Target, tRNA-specific adenosine deaminase: MDHNRWMREAIIEAEKAQLKKEVPIGAVIVHNGEVIGRGHNLRETSLDPTSHAEMMAIREASERLEAWRLLECSLYVTLEPCPMCAGAIVQSRIPQVIYGTADPKAGCAGTLMNLLQEERFNHQVEVISGVLEEECSSLLTNFFRGLRHEKKRLSE

Starting minibinder, 65 residues: DNEPTPEEMEEIRRVRERFGLVDALLYEFYLLMRKISERGPLTSPALREYWRQAQALARRLEAAQ

Computed backbone of the complex, before any changes:
Amino acid sequence: MDHNRWMREAIIEAEKAQLKKEVPIGAVIVHNGEVIGRGHNLRETSLDPTSHAEMMAIREASERLEAWRLLECSLYVTLEPCPMCAGAIVQSRIPQVIYGTADPKAGCAGTLMNLLQEERFNHQVEVISGVLEEECSSLLTNFFRGLRHEKKRLSE
Amino acid sequence: DNEPTPEEMEEIRRVRERFGLVDALLYEFYLLMRKISERGPLTSPALREYWRQAQALARRLEAAQ
């Protein structure tokens, strides 16, 4: 399993969000060695609080497979899923999630809690963390550094 | 035991038809969380906060129907 290859595809999606001045988070869903869903953060652009990278990828993959259960799929995402996305991942029955960098504020795949491995839920997800971690983290760090420089410039 | 009842499946179906897949998945997850919360207290502050958010989402979806 070449997790780096697919995480690079998720990073490409994150860069699309960055170009739109969105937080650079990207996701892809892989099925049978093929990307069947792509998403990136559009939360500010779309004014839709459910426009997270994972949600966008899930929508596209579901349309491609004509199913709402995404069996035999792997979800790659650059930032650890938040609670809302973790819930959608569990209910979509995705068997595997791979993420790049941890989210200390909202991460629910191992950092704050692990909704993907919660035994009381009706589905558990295999979680692999830290794939291309520094690249994924640097996207976020560089984005927020850029916002601070822009804010300082405008306030002068 | 944590699977949706037939009545809950119908609720999920209506949400899917009106609001689409993602809202249906989130509503289904809300129903799962409700069943868990009925069995005992949610033990972590993060899970309790998520439960409050899930309830708020469910109320909005139900009101919009």

The site combines a largely nonpolar helical surface (target M55, P83, M84, G87, A88) with loops carrying hydrophobic side chains (target L47, W68, M113, F121) and arginines (target R69, R93, R120). The binder lays helix 2 across it, with helix 1 beside target W68 and helix 3 beside target P83 and M113. Nothing here was measured: all structures and effects on binding are a model's predictions. Each mutant is built on, and compared with, the best binder so far, called the reference.

L21→H is expected to reduce affinity. In the starting design, this helix 2 leucine rests against target W68. The mutant cannot be placed reliably on the target, so its contacts are unknown, but a polar histidine may be a poorer neighbour for the indole ring.

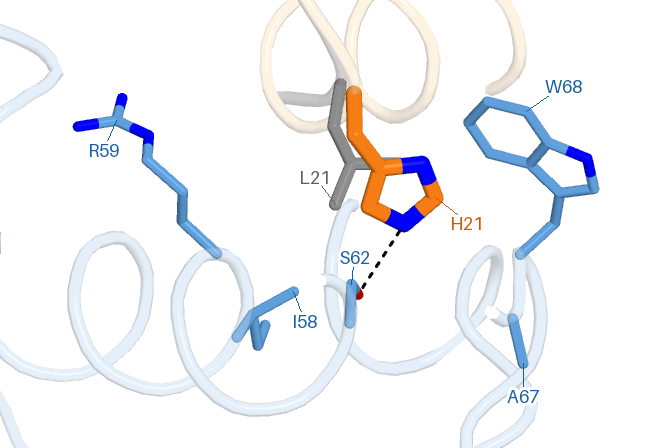
L21→H near target I58, R59, S62 and W68, with the old side chain in gray, the new one in orange and target residues in blue. These views use one predicted model apiece and draw its polar contacts as dashes; some don't hold up in repeat predictions, and the text doesn't count them.

With E28→Q/F29→S, predicted binding is far weaker. On helix 2, E28 normally forms a salt bridge with target R69 and a hydrogen bond with target Q91, while F29 covers target G87, Q91 and F121. No dependable bound structure emerges. A charge and an aromatic ring disappear together, and either loss could be responsible.

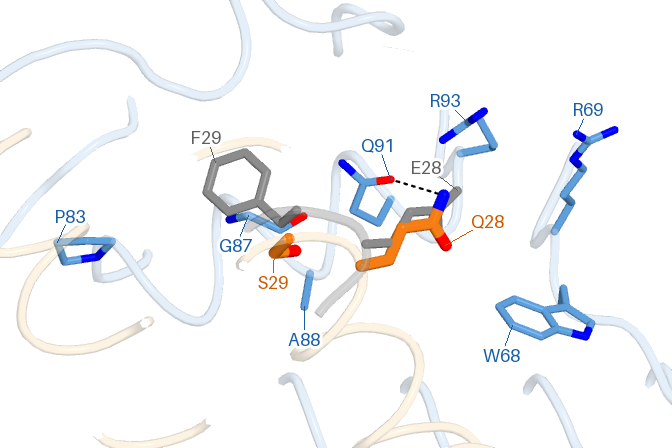
E28→Q/F29→S beside target R69, G87, Q91 and R93.

L57→F gives a much higher predicted affinity and becomes the reference. The leucine on helix 3 has no consistent partner, whereas phenylalanine reaches target M84, probably burying more of the methionine under its flat ring. Other contacts shift too: binder E28 gains a salt bridge with target R93, and binder L21 and L25 leave target W68.

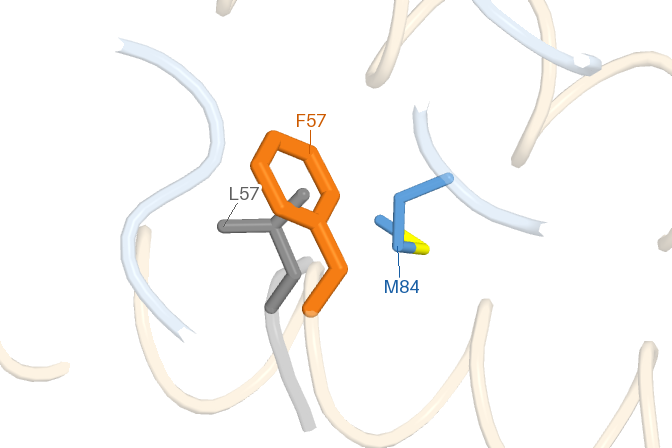
L57→F next to target M84.

For E3→H/P41→Y, predicted affinity is much lower. Both positions lie in binder loops. Histidine gives up the salt bridge from E3 to target R93 and only grazes that arginine. Tyrosine settles against target R120, but binder I36 loses its own contact there. The missing charge pair is a plausible cause, although neither mutation is tested alone.

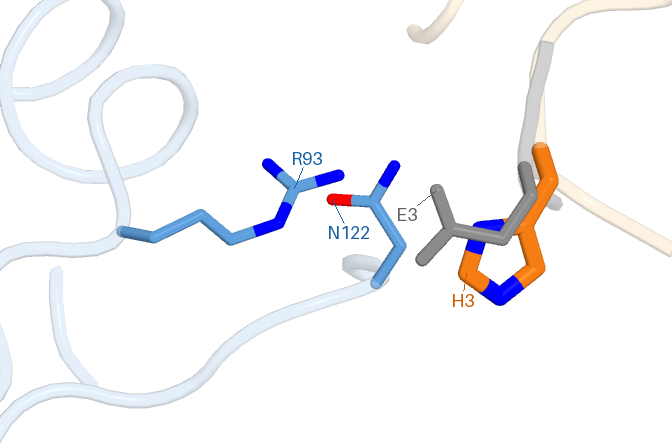
E3→H with target R93 and N122.

P41→E/Y50→A is expected to enhance affinity, and both mutations are carried forward. The loop glutamate lies against target R120, which proline only brushes. On helix 3, alanine gives up the tyrosine's hydrogen bonds to the backbone of target P83 and G87, while binder F29 and Q53 gain contact with target M84. The benefit could come from an acid near the arginine, from room for neighbours to settle, or from both.

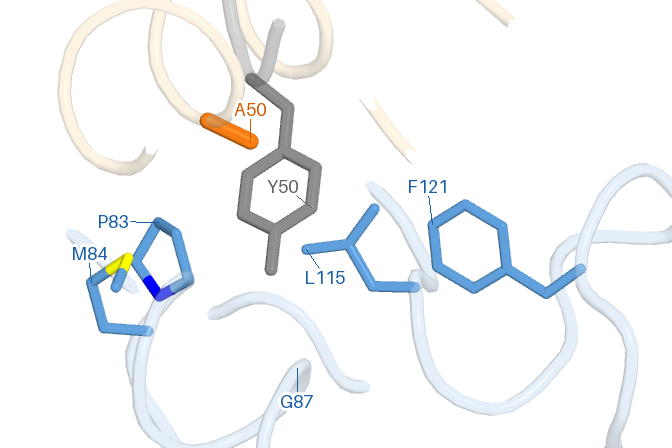
Y50→A among target P83, M84, G87 and L115.

Q53→M leaves predicted binding essentially unchanged and is not kept. Either side chain at this helix 3 position touches target P83 and M84. Binder F29 and F57 lose contact with target M84 while new contacts form with target Q91 and L115, so the changes may cancel.

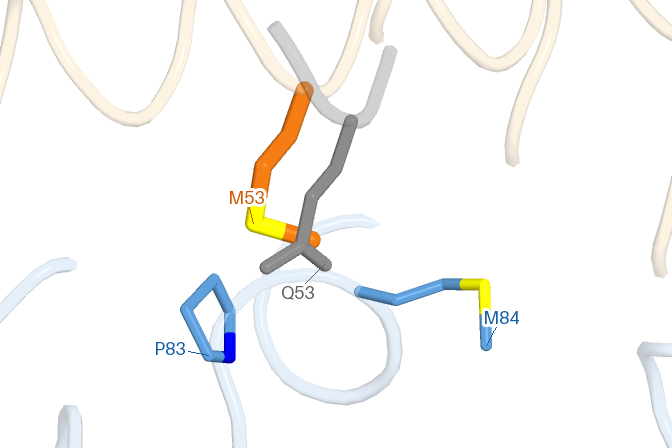
Q53→M beside target P83 and M84.

Under L25→M, predicted binding is weaker. Leucine on helix 2 sits against target A88, Q91 and S92. Methionine keeps target S92 but trades the others for target I58 and W68, suggesting that a compact, branched side chain fits here better than a long, flexible one.

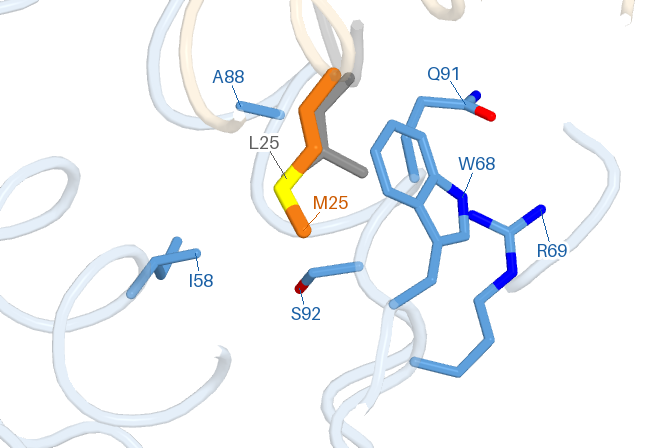
L25→M amid target I58, W68, A88, Q91 and S92.

I36→G/A46→M is expected to reduce affinity sharply. Glycine removes the helix 2 side chain that leans on target R120 and F121, and it may also loosen the helix. Methionine on helix 3 keeps the contact with target M113 and adds target L112. The glycine looks the likelier cause, but the pair does not separate the effects.

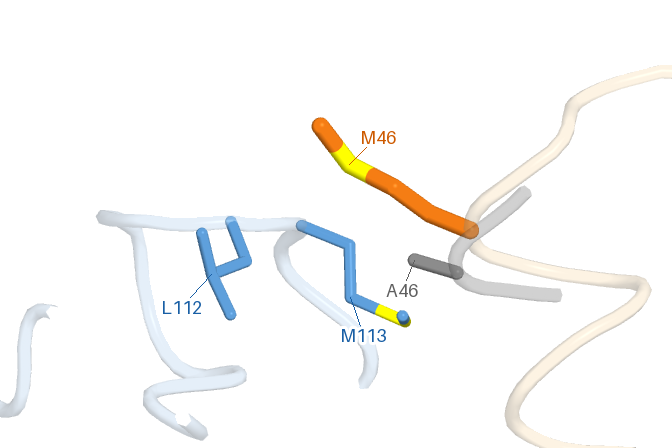
A46→M with target L112 and M113.

With A46→D, predicted affinity stays about level, so alanine remains. Aspartate touches target M113 just as alanine does. Tolerance of a charge suggests that this part of helix 3 lies at the partly exposed rim of the interface.

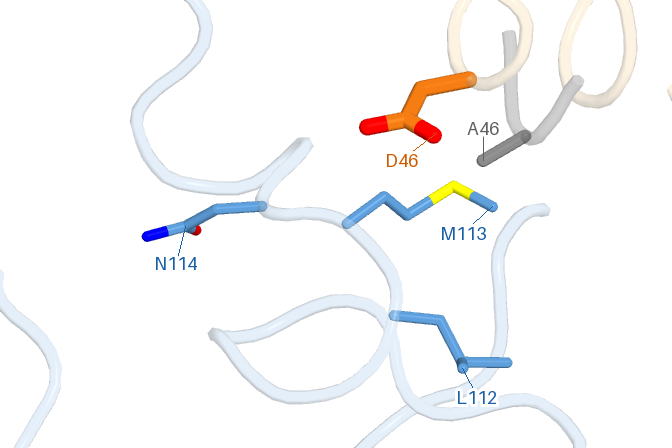
A46→D near target L112, M113 and N114.

A24→S/I36→A makes predicted binding far weaker. In the reference, these helix 2 residues meet different target loops: A24 touches target W68, and I36 touches target R120 and F121. The mutant's placement is too uncertain to read contacts from. Shortening I36 again accompanies a large loss, which hints that its bulk matters, though the polar serine may contribute.

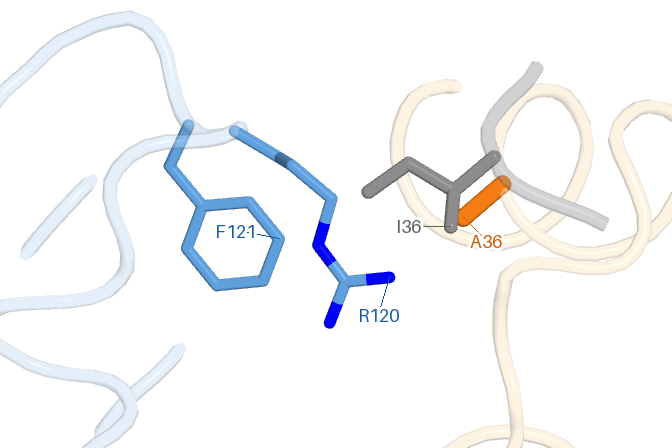
I36→A beside target R120 and F121.

L26→F raises predicted affinity and joins the reference. Leucine on helix 2 contacts target M84 and A88; phenylalanine holds both and extends to target D48 and M55. The larger ring appears to fill spare room between the methionines, whose flexible, sulfur-containing side chains generally pack well against aromatics.

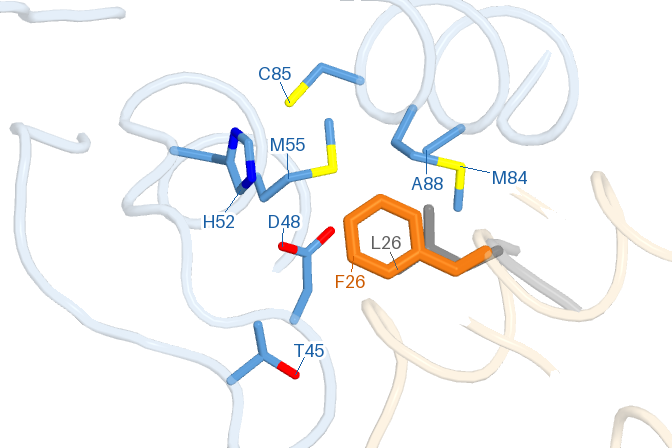
L26→F surrounded by target D48, M55, M84 and A88.

E28→L is expected to reduce affinity greatly. In the reference, this glutamate forms salt bridges with target R69 and R93 and lies along target Q91. The model finds no trustworthy arrangement for the mutant. Since this mutation stands alone, it shows that position 28 matters in the prediction, most likely because leucine cannot balance the arginines' charge.

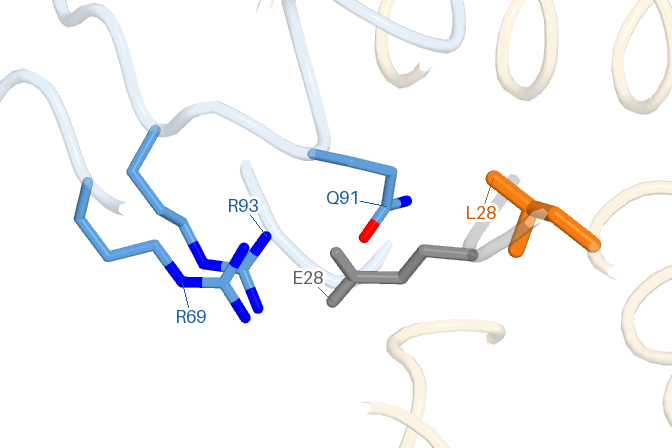
E28→L overlaid on the reference pose, with target R69, Q91 and R93.

R16→Y/Q53→V makes no appreciable difference to predicted affinity, and the reference stands. Tyrosine on helix 1 takes over the arginine's contact with target W68, while valine keeps target M84 but loses target P83. Contacts appear elsewhere, including a salt bridge from binder R60 to target D48, yet they bring no net gain.

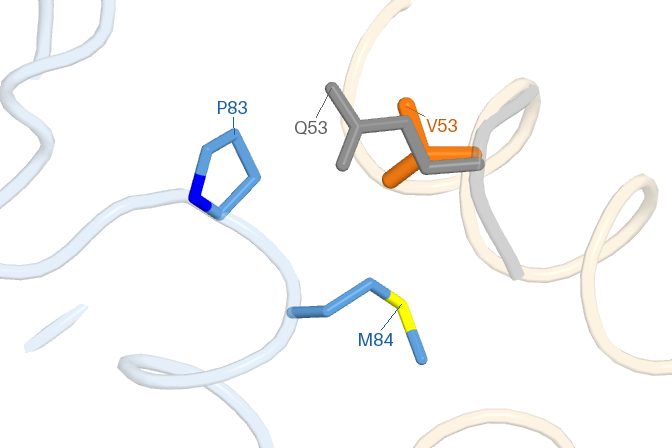
Q53→V next to target P83 and M84.

For R60→F, predicted affinity is lower. The helix 3 arginine rests on target L47 and hydrogen-bonds to its backbone. Phenylalanine cannot donate that bond and finds no lasting contact of its own, which probably accounts for the loss.

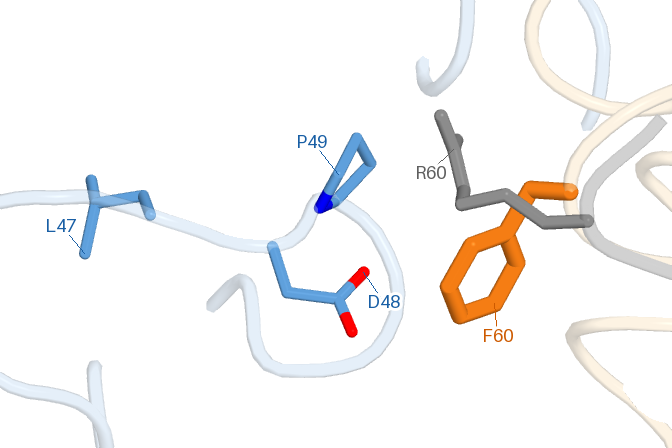
R60→F by target L47, D48 and P49.

D23→V leaves predicted binding much as it was and is not retained. Aspartate on helix 2 touches target L47, whereas valine only skims target T50. Binder F26 picks up target P49, which may compensate, or position 23 may simply contribute little.

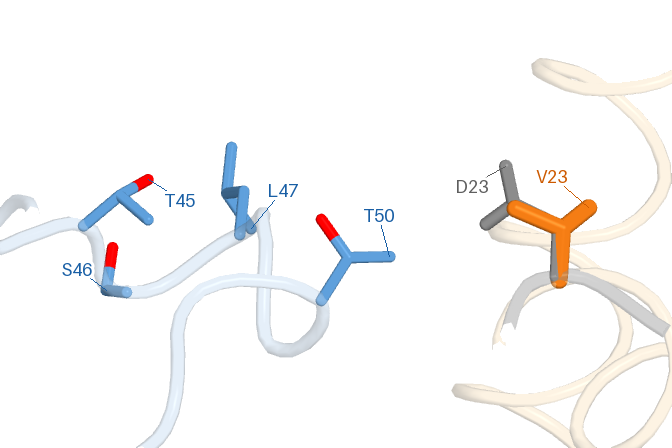
D23→V near target T45, S46, L47 and T50.

With F19→K/F29→R, predicted binding is much weaker. F19 on helix 1 normally covers target L47, and F29 sits among target M84, G87 and F121. The mutant has no reliably modelled binding mode. Both mutations put positive charge where a ring meets nonpolar surface, which is probably costly, but their shares cannot be separated.

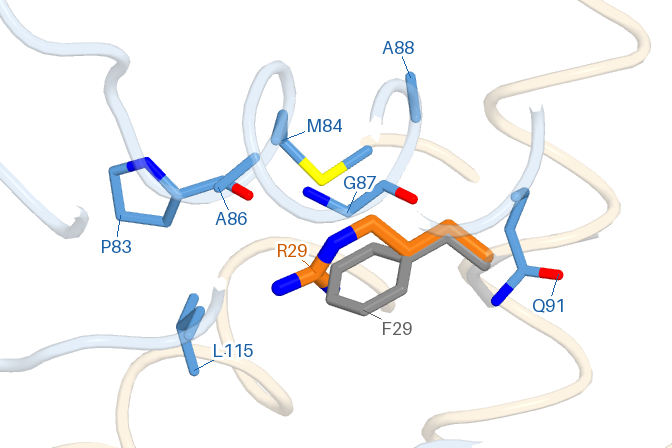
F29→R overlaid on the reference pose, with target P83, M84, G87 and Q91.

The best design overall carries L26→F/P41→E/Y50→A/L57→F, and its predicted affinity is much higher than that of the start, with a confidently modelled interface.

Its sequence: DNEPTPEEMEEIRRVRERFGLVDALFYEFYLLMRKISERGELTSPALREAWRQAQAFARRLEAAQ

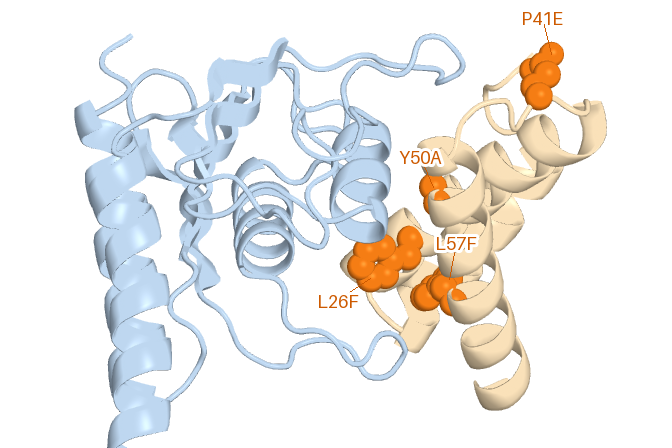
The whole final complex, with the target in pale blue, the binder in pale orange and side chains that differ from the start as orange spheres.

Against this target, the predictions favor a hydrophobic face on helix 2, supported by helix 3 and by acids near the target's arginines. Phenylalanines at binder positions 26 and 57 each improve predicted binding as single mutations, and both join binder F29 around target M84. Leucine is preferred to methionine at 25 and to histidine at 21. F29 and I36, both against target F121, appear worth keeping, although they are changed only alongside other mutations.

Among polar residues, the clearest preferences are binder E28, paired with target R69 and R93, and binder R60, bonded to the backbone of target L47. Paired mutations give less direct support for glutamates at 3 and 41 and a small side chain at 50. Binder positions 16, 23, 46 and 53 tolerate the replacements tried. The predictions argue against putting polar or charged groups on the hydrophobic face, trimming I36, or exchanging the polar interactions at 28 and 60 for hydrophobic bulk.